Mutating a minibinder against a Bacteroidota NAD(P)H-dependent FMN reductase

Target sequence: MPSTKILAITGSTRSNSSNFKILQYISNHLKAEFEVEIFENIASLPHFNPDLDTENPPQEIISFRNKIEQSDGVLICTPEYVFSLPGSLKNALEWCVSTTIFSDKKTGLITASASGEMGHEQLLLIMKTLEARFDDRTQFLI

Starting binder, 63 residues: KKKKKKKKKKKKKNKDDDDDDDFLFEALESNDDFLDELLIMLFDLFDMSGEDIKEKIAAIRRR

Predicted complex (target, then binder):
Amino acid sequence: MPSTKILAITGSTRSNSSNFKILQYISNHLKAEFEVEIFENIASLPHFNPDLDTENPPQEIISFRNKIEQSDGVLICTPEYVFSLPGSLKNALEWCVSTTIFSDKKTGLITASASGEMGHEQLLLIMKTLEARFDDRTQFLI
Amino acid sequence: KKKKKKKKKKKKKNKDDDDDDDFLFEALESNDDFLDELLIMLFDLFDMSGEDIKEKIAAIRRR
Repeated sequence: MPSTKILAITGSTRSNSSNFKILQYISNHLKAEFEVEIFENIASLPHFNPDLDTENPPQEIISFRNKIEQSDGVLICTPEYVFSLPGSLKNALEWCVSTTIFSDKKTGLITASASGEMGHEQLLLIMKTLEARFDDRTQFLI
Repeated sequence: KKKKKKKKKKKKKNKDDDDDDDFLFEALESNDDFLDELLIMLFDLFDMSGEDIKEKIAAIRRR
């Protein structure tokens, strides 16, 4: 059987982030069970602009949406920056609002931060609005 | 749960550095229960958890 494909996304923009290391740990230990791709270009996505959200958006956005759509599930592991999601992650998710790529998509939601309660609540609200599939067992505030 | 966090050893300014996270990943590497829960979440996501999930995860960690 083909391996289950997971697209892993971190909101962190720091070198050596624990959020990135968490994703690497998962990828390394579950190679036999899952094909994990860690998306490394979140900070380079263009700023969301609804004027550009047409049938032909920027190529980076097309590629990003395709990776989500082609995955069997998405795993987001992010810190809280300034009471919310990191701006890079929020920007990426704004580009997804006009699509159905997250609808019923199995999505794991991890917030790994020294104090991430507010960011985690907002992440859950955003992903619920995108209609991602998750529940209490697949969301994790560290 | 007793978390073996090296509190105060690296006197930090506050928690305005939400990604200053040596303690978070260090705790991950040193806490088998935490590691297990992290891996189990992935299996739960795809409805792959079973009655023997704890044994399965322990075997995975030994690889």

The site on the reductase was a largely nonpolar surface formed by helix residues I22, Y25 and I26, strand residues I6, L75, I110 and F140, and loop residues L30 and F34. Polar target residues such as S18, K21, E33 and R137 accompanied it. The binder laid its second helix across this surface, with its first helix near target S18 and its third near target H29. All structures and binding outcomes here are predictions from modeled interfaces, not measurements.

Trial 1 made L45→Q in the binder's second helix, and the variant was predicted to bind less avidly than the baseline, then the starting design. Leucine had rested against target K106, T107 and T138. Glutamine kept those neighbors and hydrogen-bonded to the backbone of target T107 and R133, but the pose shifted and binder L39 and L42 lost nonpolar contacts. The new bonds apparently did not repay the poorer seating.

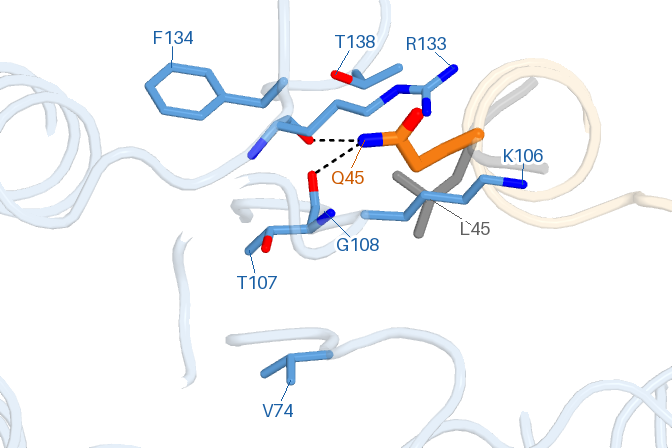
L45→Q near target K106, T107, R133 and T138, with the old side chain gray, the new one orange and target residues blue. Dashes in these pictures mark polar contacts in a single prediction; the text follows the consensus of the predictions, so the two can differ.

With K4→L and L45→M in place in trial 2, the binder was predicted to bind more tightly. Methionine, flexible but still nonpolar, kept target T107 and T138 and exchanged K106 for G108. In the binder's N-terminal loop, L4 grazed target L141 and I142, where lysine had made no steady contact. Binder K56 also gained a salt bridge to target E33. Neither mutation could be credited alone, and both entered the baseline.

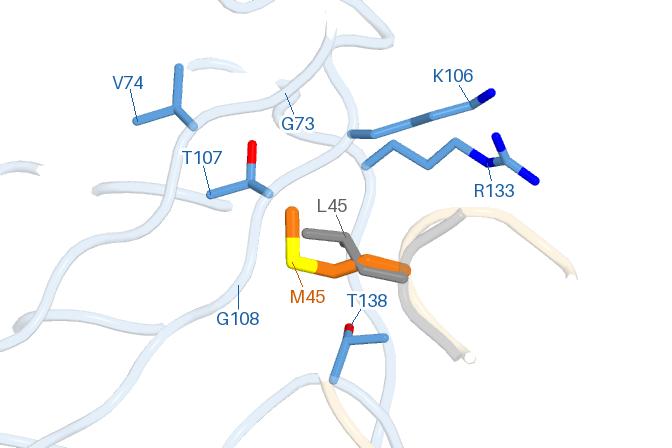
L45→M beside target K106, T107, G108 and T138.

In trial 3, the D19→Y and D47→E variant looked neither better nor worse than the baseline in the model. Both sat in binder loops. Tyrosine removed a like charge near target E80 but only brushed target S113, while glutamate preserved the salt bridge to target R133. Any relief may have been offset by binder D18 losing its bridge to target R14. Neither was kept.

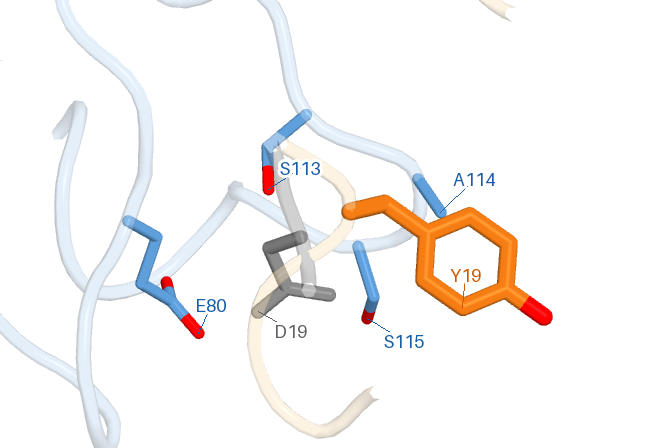
D19→Y near target E80 and S113.

For E37→N in trial 4, the predicted outlook was neutral, and the baseline stood. Both side chains lay against target F140 from the second helix, suggesting that this contact did not need a negative charge.

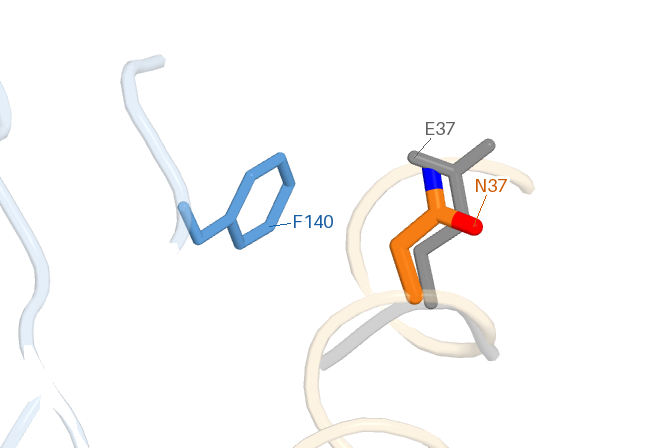
E37→N beside target F140.

The predicted effect of L38→M and I60→Y in trial 5 was weaker binding. In the second helix, methionine added target I110 and F140 to leucine's contact with I26. In the third, tyrosine hydrogen-bonded to the backbone of target L30 and E33, residues isoleucine had only skimmed. However, binder L42 lost target I26 and L75, so the local gains may have cost packing elsewhere. Both were dropped.

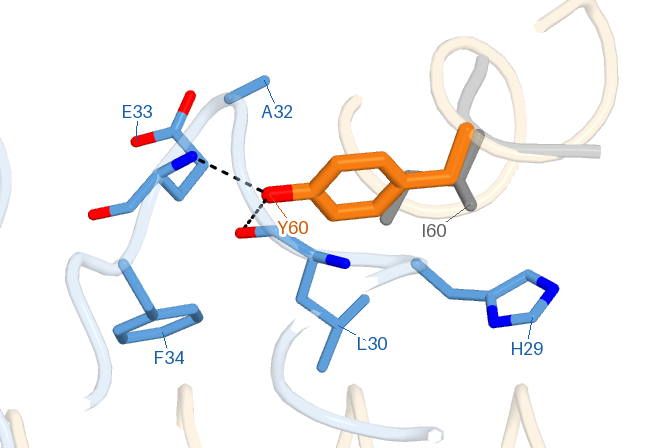
I60→Y near target L30, A32 and E33.

After M41→L in trial 6, predicted binding improved. This second-helix position retained target I110 and T138 and added Q139, while binder E29 gained contact with target Y25. Leucine has fewer rotatable bonds than methionine and may have filled the space at a smaller cost in freedom. It joined the baseline.

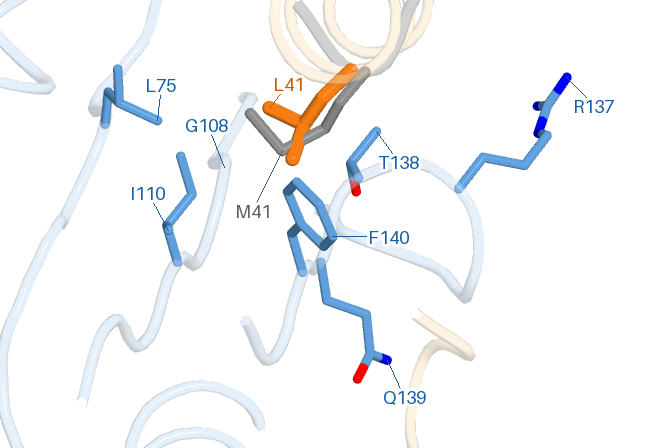
M41→L among target I110, T138 and Q139.

The binder with F25→T and L39→I, in trial 7, was expected to bind less avidly than the baseline. From the first helix, F25 had nestled against target S18, K21, I22 and Y25, with a backbone hydrogen bond to S18. Threonine offered only a hydrogen bond to target K21. Binder position 39 touched target L30 either way, making the lost ring the likelier cause. The pair was discarded.

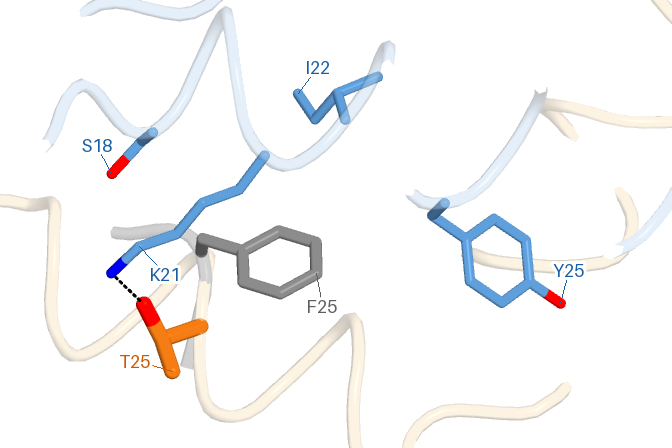
F25→T beside target S18, K21, I22 and Y25.

Once D22→N was introduced in trial 8, the binder was predicted to bind as before, and the baseline stayed. This first-helix aspartate had touched target N16, made a backbone hydrogen bond to S18 and formed a salt bridge with K21. Asparagine simply hydrogen-bonded to target K21, which apparently sufficed.

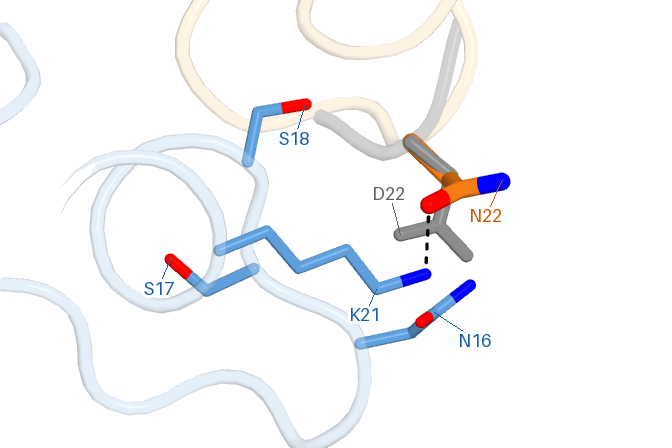
D22→N near target N16, S18 and K21.

In trial 9, the modeled L38→I and F46→I variant looked like a worse binder than the baseline. Both sat in the second helix. Position 38 kept target I26 and F140 but lost I22 and Y25. Binder F46 had reached target T4, I6, F34, D72, G73 and K106, whereas the smaller isoleucine reached only F34. Either loss could have been responsible, and neither mutation was retained.

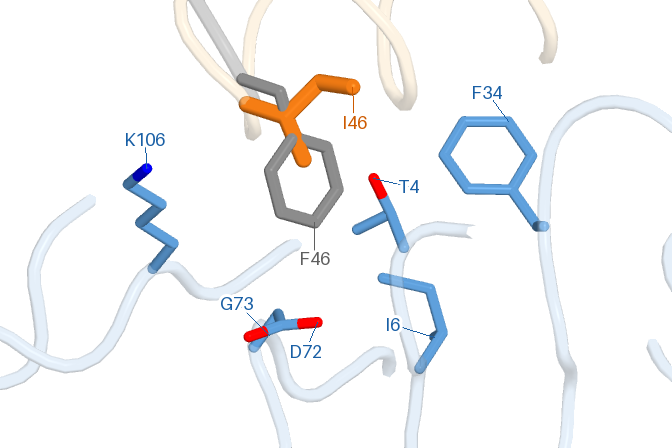
F46→I among target T4, I6, F34 and K106.

The computed outlook for K3→R with K56→R, in trial 10, was negative. In the N-terminal loop, lysine had grazed target L141, and arginine lay against it and formed a salt bridge with target E117. In the third helix, R56 lost lysine's bridge to target E33. That bridge may have mattered more than the new one. Both lysines stayed.

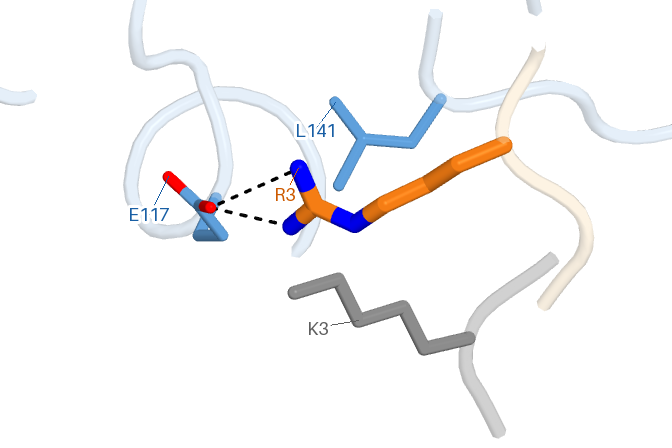
K3→R near target E117 and L141, with the old binder laid onto the new pose.

The expected effect of K2→T in trial 11 was neither stronger nor weaker binding. This loop lysine had only skimmed target Q139, and threonine made no lasting contact, so little seemed to be at stake. It was not carried forward.

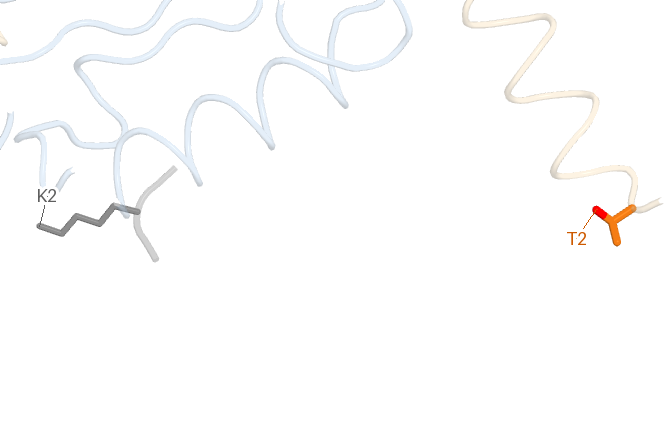
K2→T, with the old binder laid onto the new pose and no target residue close enough to draw.

After K3→R and E37→R in trial 12, predicted binding remained comparable. This time binder R3 found no steady partner. Binder R37 kept target F140 and hydrogen-bonded to the backbone of target D136, R137 and Q139, but contacts elsewhere with target Y25 and H29 were lost, perhaps cancelling the gain. The baseline was unchanged.

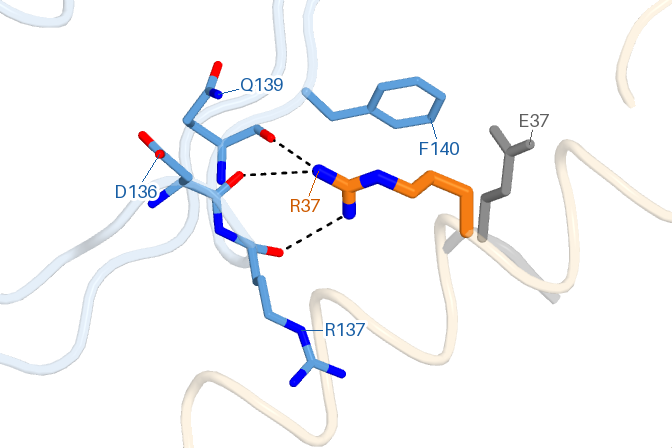
E37→R near target D136, R137, Q139 and F140.

The binder with F46→Y, in trial 13, was predicted to bind less avidly than the baseline. The ring still met target T4, I6, F34 and K106, and plain contact with target D72 and G73 became hydrogen bonding to their backbone. Meanwhile binder F34 lost target I22 and Y25. Accommodating the hydroxyl and stripping its water may have cost more than the bonds returned, and phenylalanine stayed.

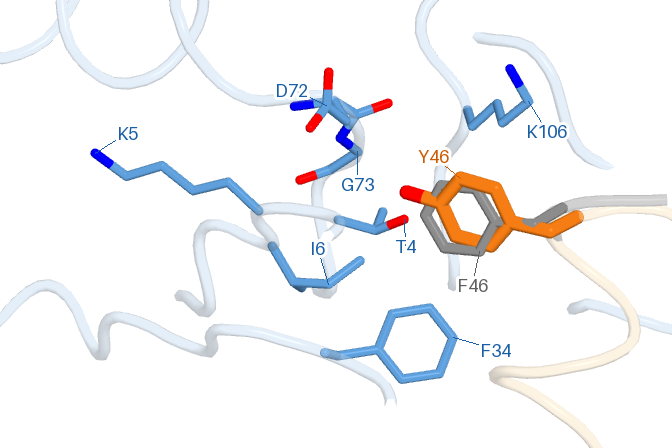
F46→Y among target I6, F34, D72 and G73.

With F23→E and F25→L in the first helix, trial 14 was predicted to bind more loosely. Binder F23 had only brushed target S18, whereas F25 had spanned target S18, K21, I22 and Y25. Neither replacement held a steady contact, and the pose shifted. As in trial 7, this pointed to F25 as an anchor, though neither trial isolated it. Both mutations were dropped.

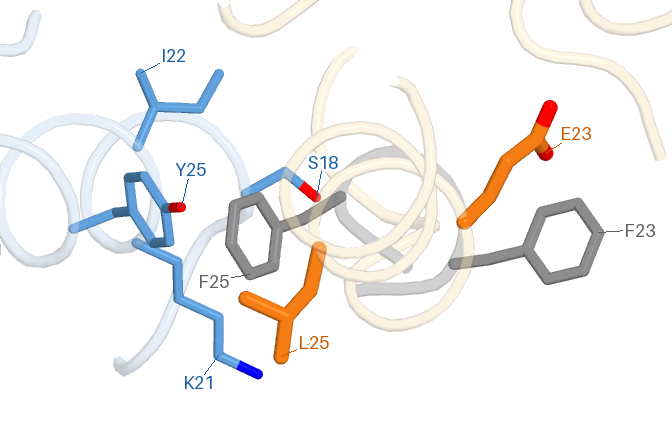
F25→L and F23→E with target S18, K21, I22 and Y25.

The predicted effect of L42→I in trial 15 was stronger binding. In the baseline, this second-helix leucine touched target I26 and L30. Isoleucine kept both and also reached target F34 and L75. Branching nearer the backbone probably suited this nonpolar patch better at the same volume. The mutation entered the baseline.

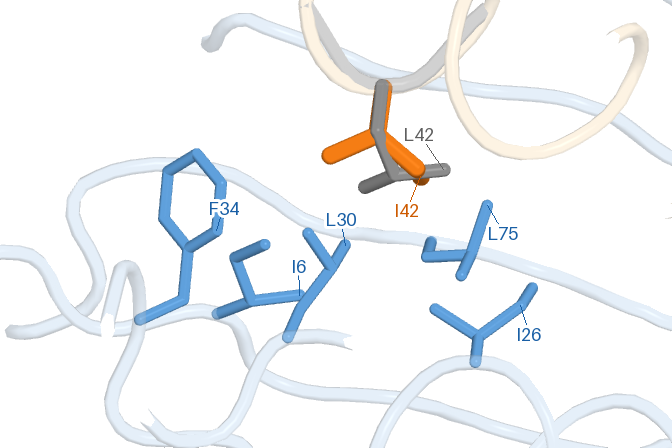
L42→I among target I26, L30, F34 and L75.

After K3→I in trial 16, computed binding remained comparable. Neither side chain at this loop position made steady contact with the target, consistent with the lack of effect, and lysine was retained.

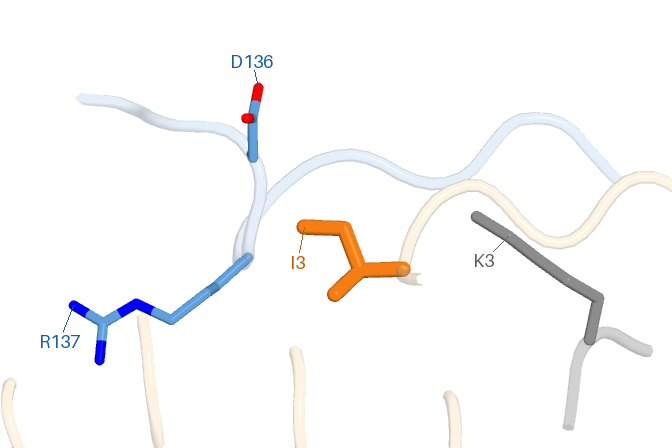
K3→I with target D136 and R137, the old binder laid onto the new pose.

The best design came from trial 15 and carried K4→L, M41→L, L42→I and L45→M. It was predicted to bind far better than the start, with a confidently modeled interface.

Final binder: KKKLKKKKKKKKKNKDDDDDDDFLFEALESNDDFLDELLILIFDMFDMSGEDIKEKIAAIRRR

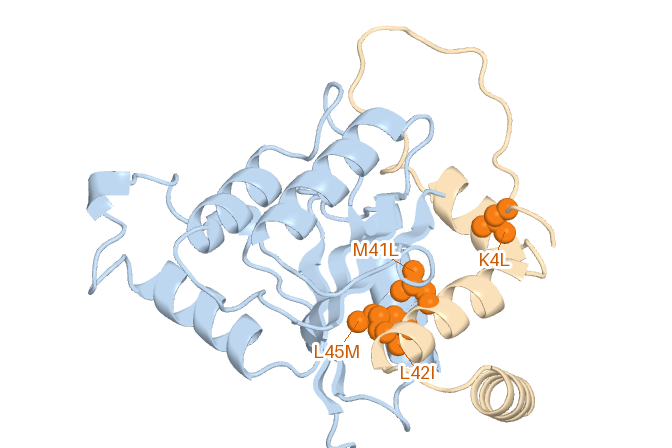
The final complex, with the target pale blue, the binder pale orange and side chains that differ from the start as orange spheres.

Overall, the predictions favored a closely fitted nonpolar face on the binder's second helix: leucine at 41, isoleucine at 42, phenylalanine at 46 and, on evidence from paired mutations, leucine at 38 and methionine at 45. Paired mutations also suggested keeping an aromatic ring at binder position 25 and a lysine at 56 opposite target E33. Binder positions 2, 3, 19, 22, 37 and 47 appeared to tolerate the substitutions tried. The changes to avoid were polar groups at 45 or 46, even when they added hydrogen bonds, and probably smaller side chains in place of the rings at 25 and 46.